# A two-helix minibinder on the surface of an SRPBCC protein

The starting design is a 67-residue minibinder with two helices joined by a short loop. Its target is an SRPBCC family protein from Cellulomonadaceae.

Target sequence: MSRHEGTPVAPARTDDAPSRSAHVRRVLPIPATRAWSLLTDVRNHARWVPLTSIDAPPAMVVGDSFTAVSLPQLGRLGLVDTMVLERFDAPHDAPGQAGSPHAPAGVARYVKTGPVLRGWAEVRVRPLGPTHCEVTWVERITLRGVPGLLTDAVSRPLTRAMLHHVLAAVAREIGEPRNDQPSQA

Starting binder: MRERRRRRRRELRRARRVVNRTFREAFRDAESLAREDGEDPERMYRNLRRARRFLLRAIDEEERKVR

The predicted pose of the binder on its target:
């Protein structure tokens, strides 16, 4: 029996009031440590998250913060999203203690600390053998001064569509030669 | 100033294209997204349509301001 199957992401998804959070899951054909490096360099998200600019340090440690500005074209709806790295537990390539071929998932968690945007985002990268991994991205957005029920009907599907787009962009980038090669016409 | 208005109009047009592309991807995969959440696919479609409409209406409002 595999121990990594005993801690699946699915029970956490179904057991827990993630009815307020958006989540997206995708298998990537790269090792977990590669996906981790790619996803946790938050500067990379500027090219995947549409209409967003990011001001972040090149390497973050727990306690560091960064700022994303999304949809500035919408005036007041263009919001500054300040986040603090709360947890940064990288995945390992080494087998687990009980002889399992899979290592535990890496987890990076960010807490939103802005004056308007609150909540959290969490990226989990679980090894699926030496060449594949499963990325789970969960994000909950709340607004100060606005009841969650009023915003959830719009914010959850917006976030879900965005996260879906981002993981698709990451997958496309992995499957193509780097940006320094022209696309085939 | 005229240059600022032209730049803002271009930015709003780009925002509209990006919104439509992002949601087209989500609609294409809506059944998979619903299954992942244990959610009814029809509800997923309705939620995605509502979210897209919200953003497009916000863009429409901003475009009216730069006329």
């Amino acid at each position: 029996m595999s121990r990594h199957e005993g801690t699946p992401v699915a029970p956490a998804r179904t057991d827990d009031a993630p009815s307020r959070s958006a989540h997206v899951r995708r298998v990537l054909p790269i090792p977990a440590t590669r996906a981790w490096s790619l996803l946790t360099d938050v500067r990379n998200h500027a090219r995947w998250v549409p209409l967003t600019s990011i001001d972040a340090p090149p390497a973050m440690v727990v306690g560091d913060s960064f700022t994303a500005v999304s949809l500035p074209q919408l005036g007041r709806l263009g919001l500054v999203d300040t986040m603090v790295l709360e947890r940064f537990d990288a995945p390992h390539d080494a087998p687990g203690q009980a002889g399992s071929p899979h290592a535990p998932a890496g987890v990076a968690r960010y807490v939103k600390t802005g004056p308007v945007l609150r909540g959290w985002a969490e990226v989990r990268v679980r090894p699926l053998g030496p060449t594949h991994c499963e990325v789970t991205w969960v994000e909950r957005i709340t607004l100060r001064g606005v009841p969650g029920l009023l915003t959830d009907a719009v914010s959850r599907p917006l976030t879900r569509a965005m996260l879906h787009h981002v993981l698709a962009a990451v997958a496309r980038e992995i499957g193509e030669p780097r940006n320094d090669q022209p696309s085939q016409a | 100033m005229r240059e600022r208005r032209r730049r803002r109009r271009r930015e709003l047009r780009r925002a509209r294209r990006v919104v439509n592309r992002t949601f087209r991807e989500a609609f294409r995969d809506a059944e998979s997204l619903a299954r992942e959440d244990g959610e009814d696919p029809e509800r997923m479609y309705r939620n995605l349509r509502r979210a897209r409409r919200f953003l497009l209406r916000a863009i429409d409002e901003e475009e009216r301001k730069v006329r």

The binder's first helix runs from target Gln73, past target Pro50 and Leu51, to the target helix carrying Arg160, Ala161 and His165. Its second helix returns over target Pro157, Val154 and Leu158 and ends against Leu74, in a target loop.

However plausible they look, all the structures and binding effects here are computed, and none is measured. Each variant is compared with its parent, the best design up to that point.

## The hydrophobic face

The p.Ala15Ser variant, modelled in complex with the target, is seemingly a weaker binder. Serine still rests on target Leu51, as alanine does, but a hydroxyl is probably a poorer match for that greasy neighbour. The binder shifts, gaining contacts around target Pro157 and Arg160 while losing its hold on target His165, including a hydrogen bond from binder Glu25.

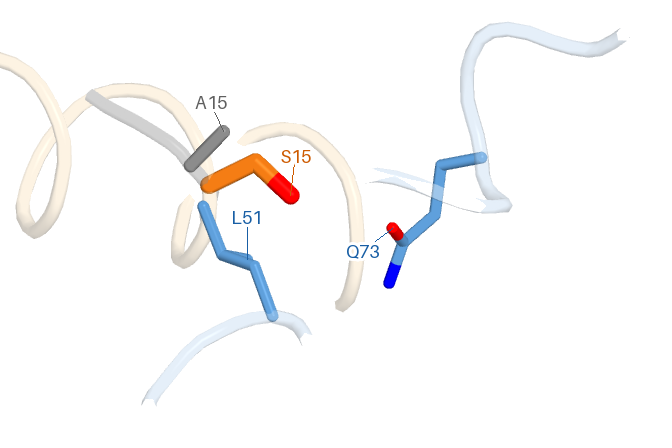
The p.Ala15Ser site near target Leu51 and Gln73, with the old side chain in gray, the new one in orange and target residues in blue. Here and below, any dashes link polar atoms that lie close in one sampled model; the text follows the consensus of the predictions, so the two can differ.

With p.Arg35Leu + p.Leu55Trp, the predicted affinity for the target falls sharply. In the parent, binder Arg35 has no lasting contact with the target, while binder Leu55 lies against target Leu158. The variant finds no convincing docked position. Tryptophan may be too bulky here, though the mutations are not tested separately.

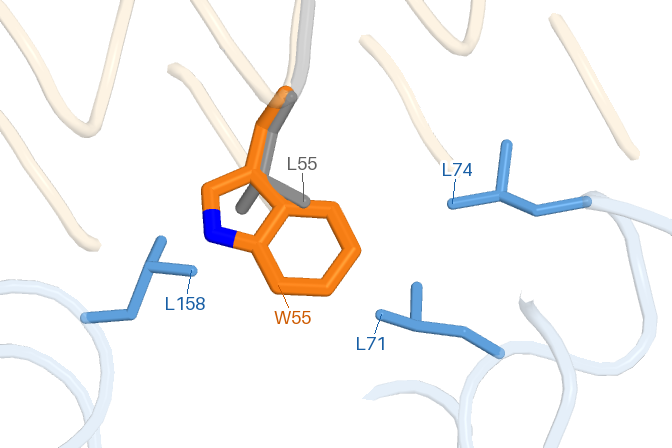
The p.Leu55Trp site, overlaid on the parent's pose, with target Leu71, Leu74 and Leu158.

## The first helix and the target's arginines

A quick pass on p.Asp37Gly + p.Glu61Arg suggests that it helps predicted binding. Binder Asp37 gives up a salt bridge to target Arg160, and the glycine only grazes target Ser19 and Arg156. Binder position 61 makes no steady contact either way.

The pose moves: binder Ala26 settles onto target Pro157 and Leu158, Arg21 hydrogen-bonds to target His165, and Thr22 and Phe23 leave target Ala161. Glycine may let the end of the helix sit differently, but the credit belongs to the pair, which is carried forward.

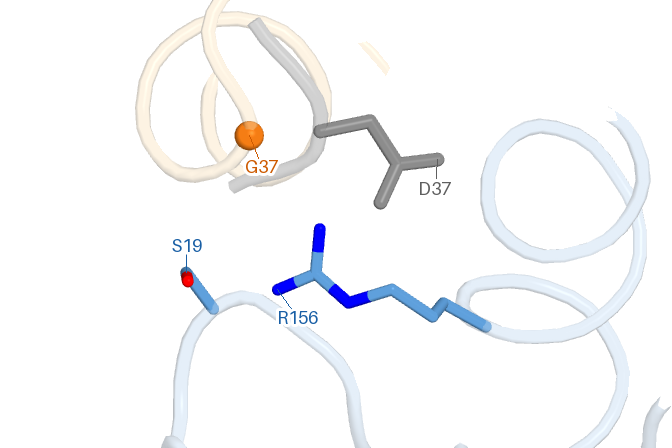
The p.Asp37Gly site, with the parent overlaid on the new pose, beside target Ser19 and Arg156.

The p.Leu33Val + p.Asn47Val variant is modelled as a much weaker binder. Binder residue 33 still lies on target Arg156 and Pro157, though without its backbone hydrogen bond to Arg156, and residue 47 still meets target Val154. Elsewhere, binder Arg21 loses target His165 and binder Leu48 loses target Leu158. Valine branches close to the backbone and is a mediocre helix former, so either substitution could disturb the fit.

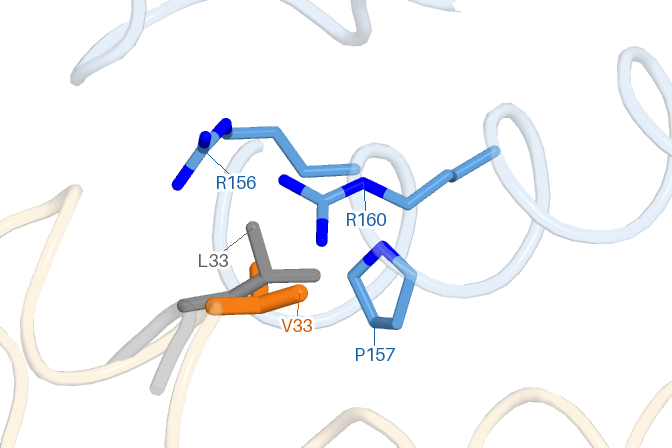
The p.Leu33Val site with target Arg156, Pro157 and Arg160.

With p.Ala26Met + p.Leu33Val, the computed affinity falls. The binder takes a different pose, in which residue 26 leaves target Pro157 and Leu158 for target Pro50 and His165, making a backbone hydrogen bond to the histidine. Binder residue 33 moves to target His164, His165 and Ala168. Methionine may not fit where alanine sits.

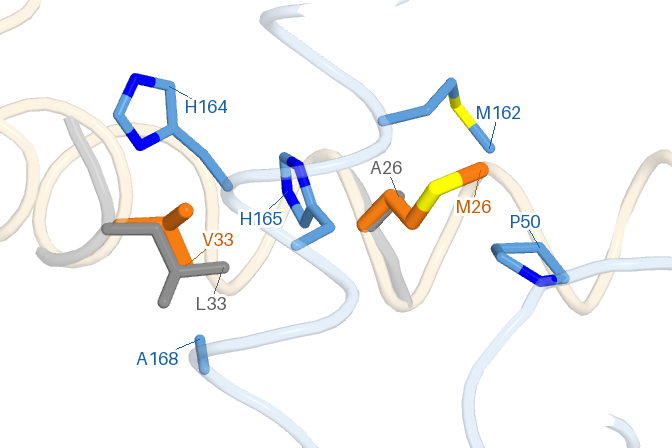
The p.Ala26Met + p.Leu33Val sites, with the parent overlaid on the new pose, among target Pro50, Met162, His164, His165 and Ala168.

At first look, p.Glu25Asp seems to help binding in the model. The side chain keeps its charge and becomes a little shorter, and both versions merely brush target Ala161. The contacts do not explain the gain, but this variant becomes the parent.

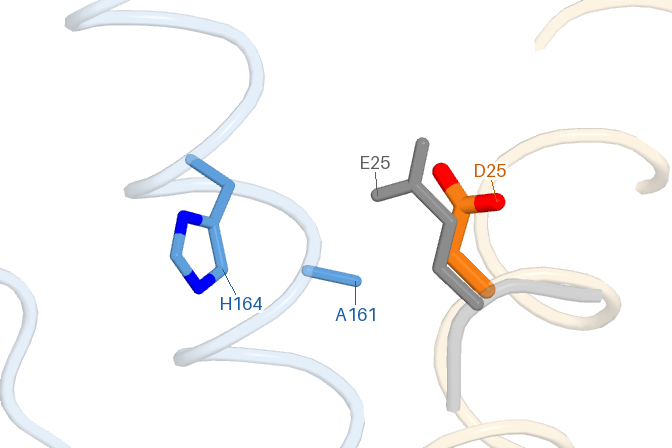
The p.Glu25Asp site near target Ala161 and His164.

The p.Leu33Val variant, modelled on its own, is seemingly no different as a binder. Valine keeps leucine's packing on target Arg156, Pro157 and Arg160, along with the backbone hydrogen bond to Arg156. New salt bridges, from binder Glu36 to target Arg160 and binder Glu39 to target Arg156, bring no clear benefit, and leucine stays.

This tolerance casts suspicion on p.Asn47Val and p.Ala26Met in the earlier pairs, although their parent differs at position 25.

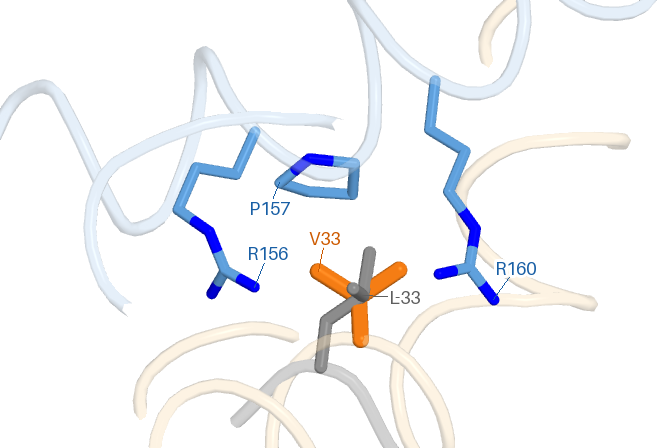
The p.Leu33Val side chains against target Arg156, Pro157 and Arg160.

## Along both helices

With p.Glu36Met + p.Phe54Tyr, the expected affinity drops steeply. In the parent, binder Glu36 forms a salt bridge with target Arg156 and binder Phe54 lightly touches target Leu77. The variant cannot be placed reliably on the target. Methionine cannot pair with arginine's charge, and tyrosine adds a hydroxyl near a leucine, so either could contribute.

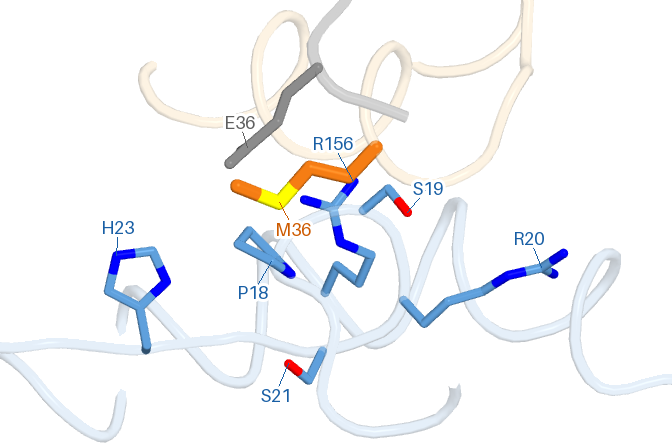
The p.Glu36Met site, overlaid on the parent's pose, near target Pro18, Ser19, Arg20 and Arg156.

A quick pass on p.Arg21Glu + p.Leu48Val points to much weaker predicted binding. Binder residue 21 loses its faint contact with target Pro50 and His165. Binder Leu48 nestles against target Val154, Pro157 and Leu158, whereas valine only skims target Ala153, Val154 and Pro157. Binder Asn47 gains a contact with Val154, evidently without compensating. Lost hydrophobic packing is a plausible cause, though the charge reversal may matter too.

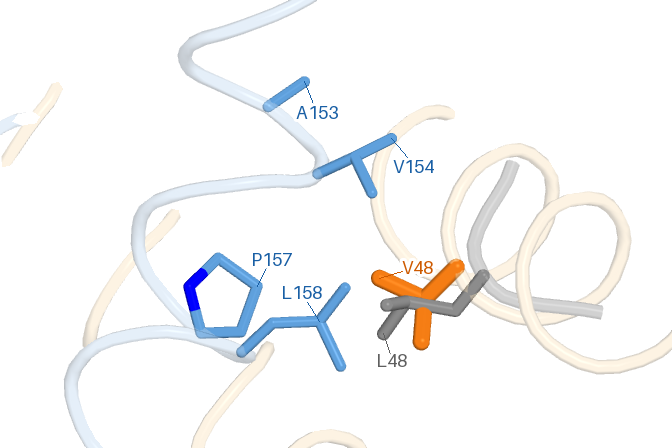
The p.Leu48Val site facing target Ala153, Val154, Pro157 and Leu158.

The p.Gly37Glu + p.Glu62Leu variant, modelled with the target, appears to be a far weaker binder. Unlike glycine, binder Glu37 forms salt bridges with target Arg156 and Arg160, while binder residue 62 trades target Leu74 for Leu77.

The pose shifts, bringing binder Arg8 and Leu12 onto target Leu74. Meanwhile binder Ala26 loses target Leu158, Asp29 loses its salt bridge to target Arg160, and Leu33 loses its backbone bond to target Arg156. Either mutation could drive the move, but the new salt bridges apparently do not repay what is lost.

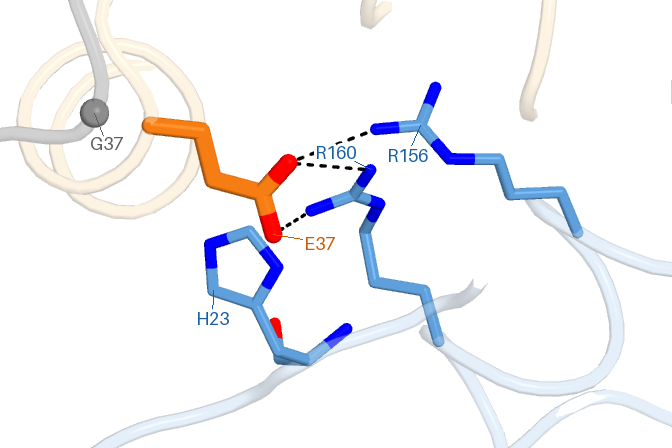
The p.Gly37Glu site, with the parent overlaid on the new pose, beside target His23, Arg156 and Arg160.

With p.Glu36Leu + p.Ala58Glu, the predicted affinity falls a long way. No dependable pose emerges. Leucine removes the charge that pairs binder residue 36 with target Arg156, while glutamate puts a larger, charged group where binder Ala58 meets target Leu74. Both are plausible liabilities.

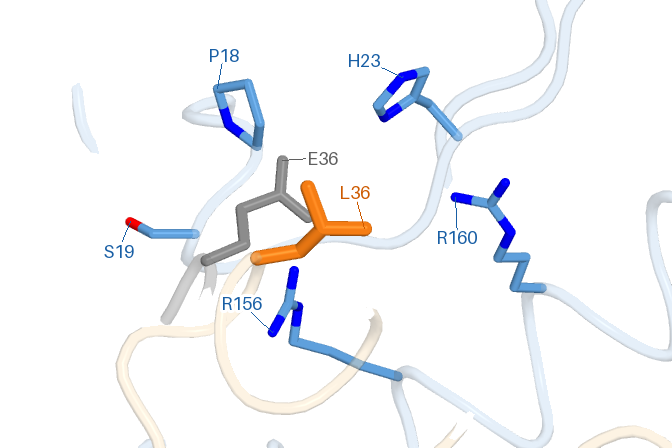
The p.Glu36Leu site, overlaid on the parent's pose, near target Pro18, Ser19, Arg156 and Arg160.

## The second helix and the target's Leu74 loop

On a quick pass, p.Asp60Asn looks neutral for predicted binding. Neither side chain makes steady contact with the target, which fits the small consequence of removing this charge. The parent is unchanged.

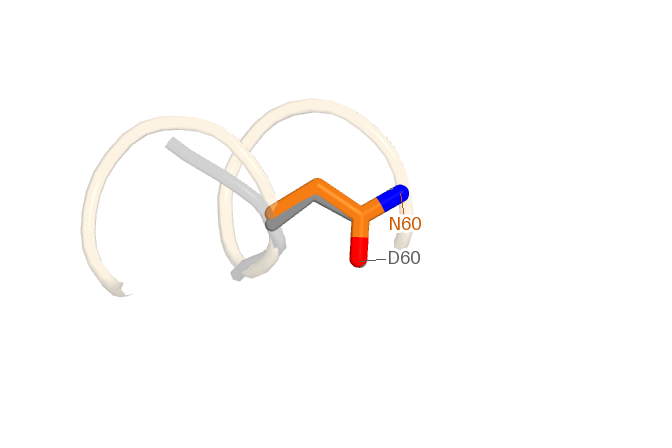
The p.Asp60Asn site, with no target residue close enough to draw.

The p.Arg8Met + p.Ala58Asp variant is seemingly a much weaker binder in the model. Methionine cannot make the hydrogen bond that binder Arg8 donates to the backbone of target Gln73, and aspartate sets a charge beside target Leu74. The complex has no well-defined pose, and the two effects cannot be separated.

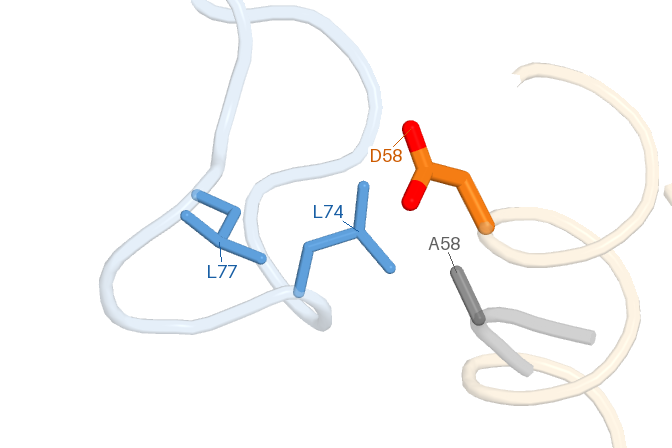
The p.Ala58Asp site with target Leu74 and Leu77.

With p.Ala58Ile, the computed affinity drops sharply. Alanine's contact with target Leu74 gives way to a complex with no trustworthy placement, and this time a single mutation is responsible. Isoleucine is hydrophobic, so charge cannot be the whole problem at binder position 58. Limited room would account for the isoleucine, aspartate and glutamate variants alike.

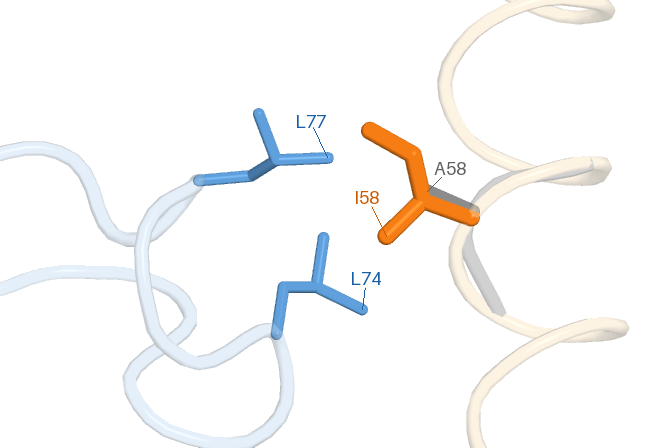
The p.Ala58Ile site, overlaid on the parent's pose, with target Leu74 and Leu77.

A quick pass on p.Arg43His + p.Asp60Asn suggests stronger predicted binding. Neither position holds a steady target contact before or after, though binder Ala51 now packs against target Val154. Because p.Asp60Asn alone is about neutral, the gain probably comes from the histidine or the combination, by a route the contacts leave unclear. Both mutations are kept.

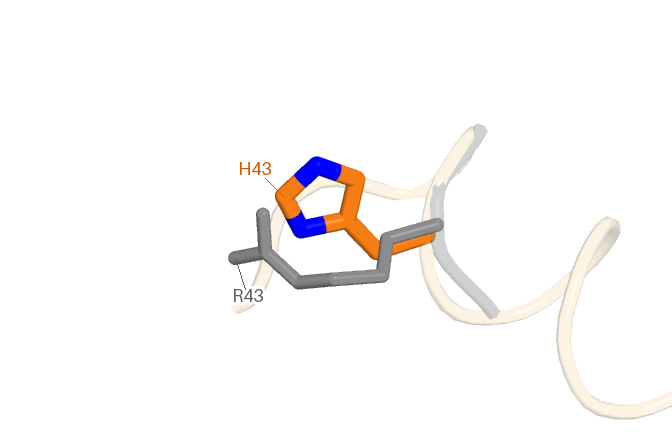
The p.Arg43His site, with no target residue close enough to draw.

## The whole interface

The best design carries p.Glu25Asp + p.Asp37Gly + p.Arg43His + p.Asp60Asn + p.Glu61Arg. It is predicted to bind far better than the starting design, with a confidently modelled interface.

Final binder: MRERRRRRRRELRRARRVVNRTFRDAFRDAESLAREGGEDPEHMYRNLRRARRFLLRAINREERKVR

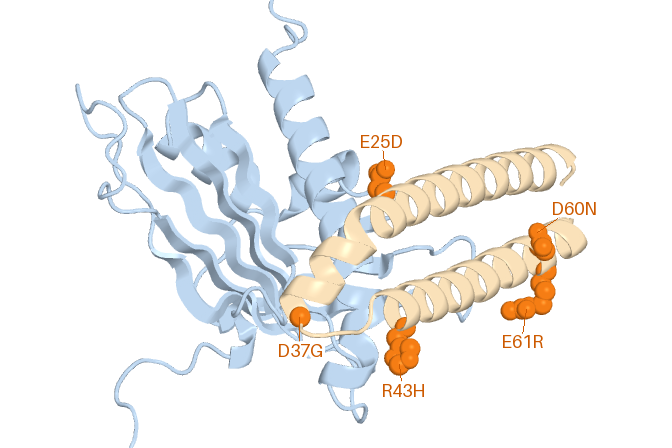
The final complex, with the target in pale blue, the binder in pale orange and side chains that differ from the start as orange spheres.

None of the retained mutations makes a substantial target contact itself. The predictions favor improving the design at its margins while preserving a hydrophobic centre, where binder Phe23, Ala26, Leu33, Met44, Leu48 and Ala51 cover the target patch of Ala153, Val154, Pro157 and Leu158. Position 33 accepts leucine or valine. Paired mutations hint, less firmly, that 26 should stay small, 48 should keep leucine's reach and 47 should avoid valine.

At the target's loops, the predictions favor nonpolar Ala15 and Val18 against target Leu51, and a small Ala58 against target Leu74, supported by binder Ile59 and Glu62. The modelled polar anchors are binder Arg8 on the backbone of target Gln73, and the acidic Asp29 and Glu36 on target Arg160 and Arg156. The designs with glycine at binder position 37 fare better than those with an acid there, though that change is never isolated.

The changes to avoid, on these predictions, are a hydroxyl at binder position 15, extra bulk or charge at 58 and, more tentatively, tryptophan at 55 or loss of the acid at 36. An added salt bridge is no guarantee of better predicted binding when the packing around it slips.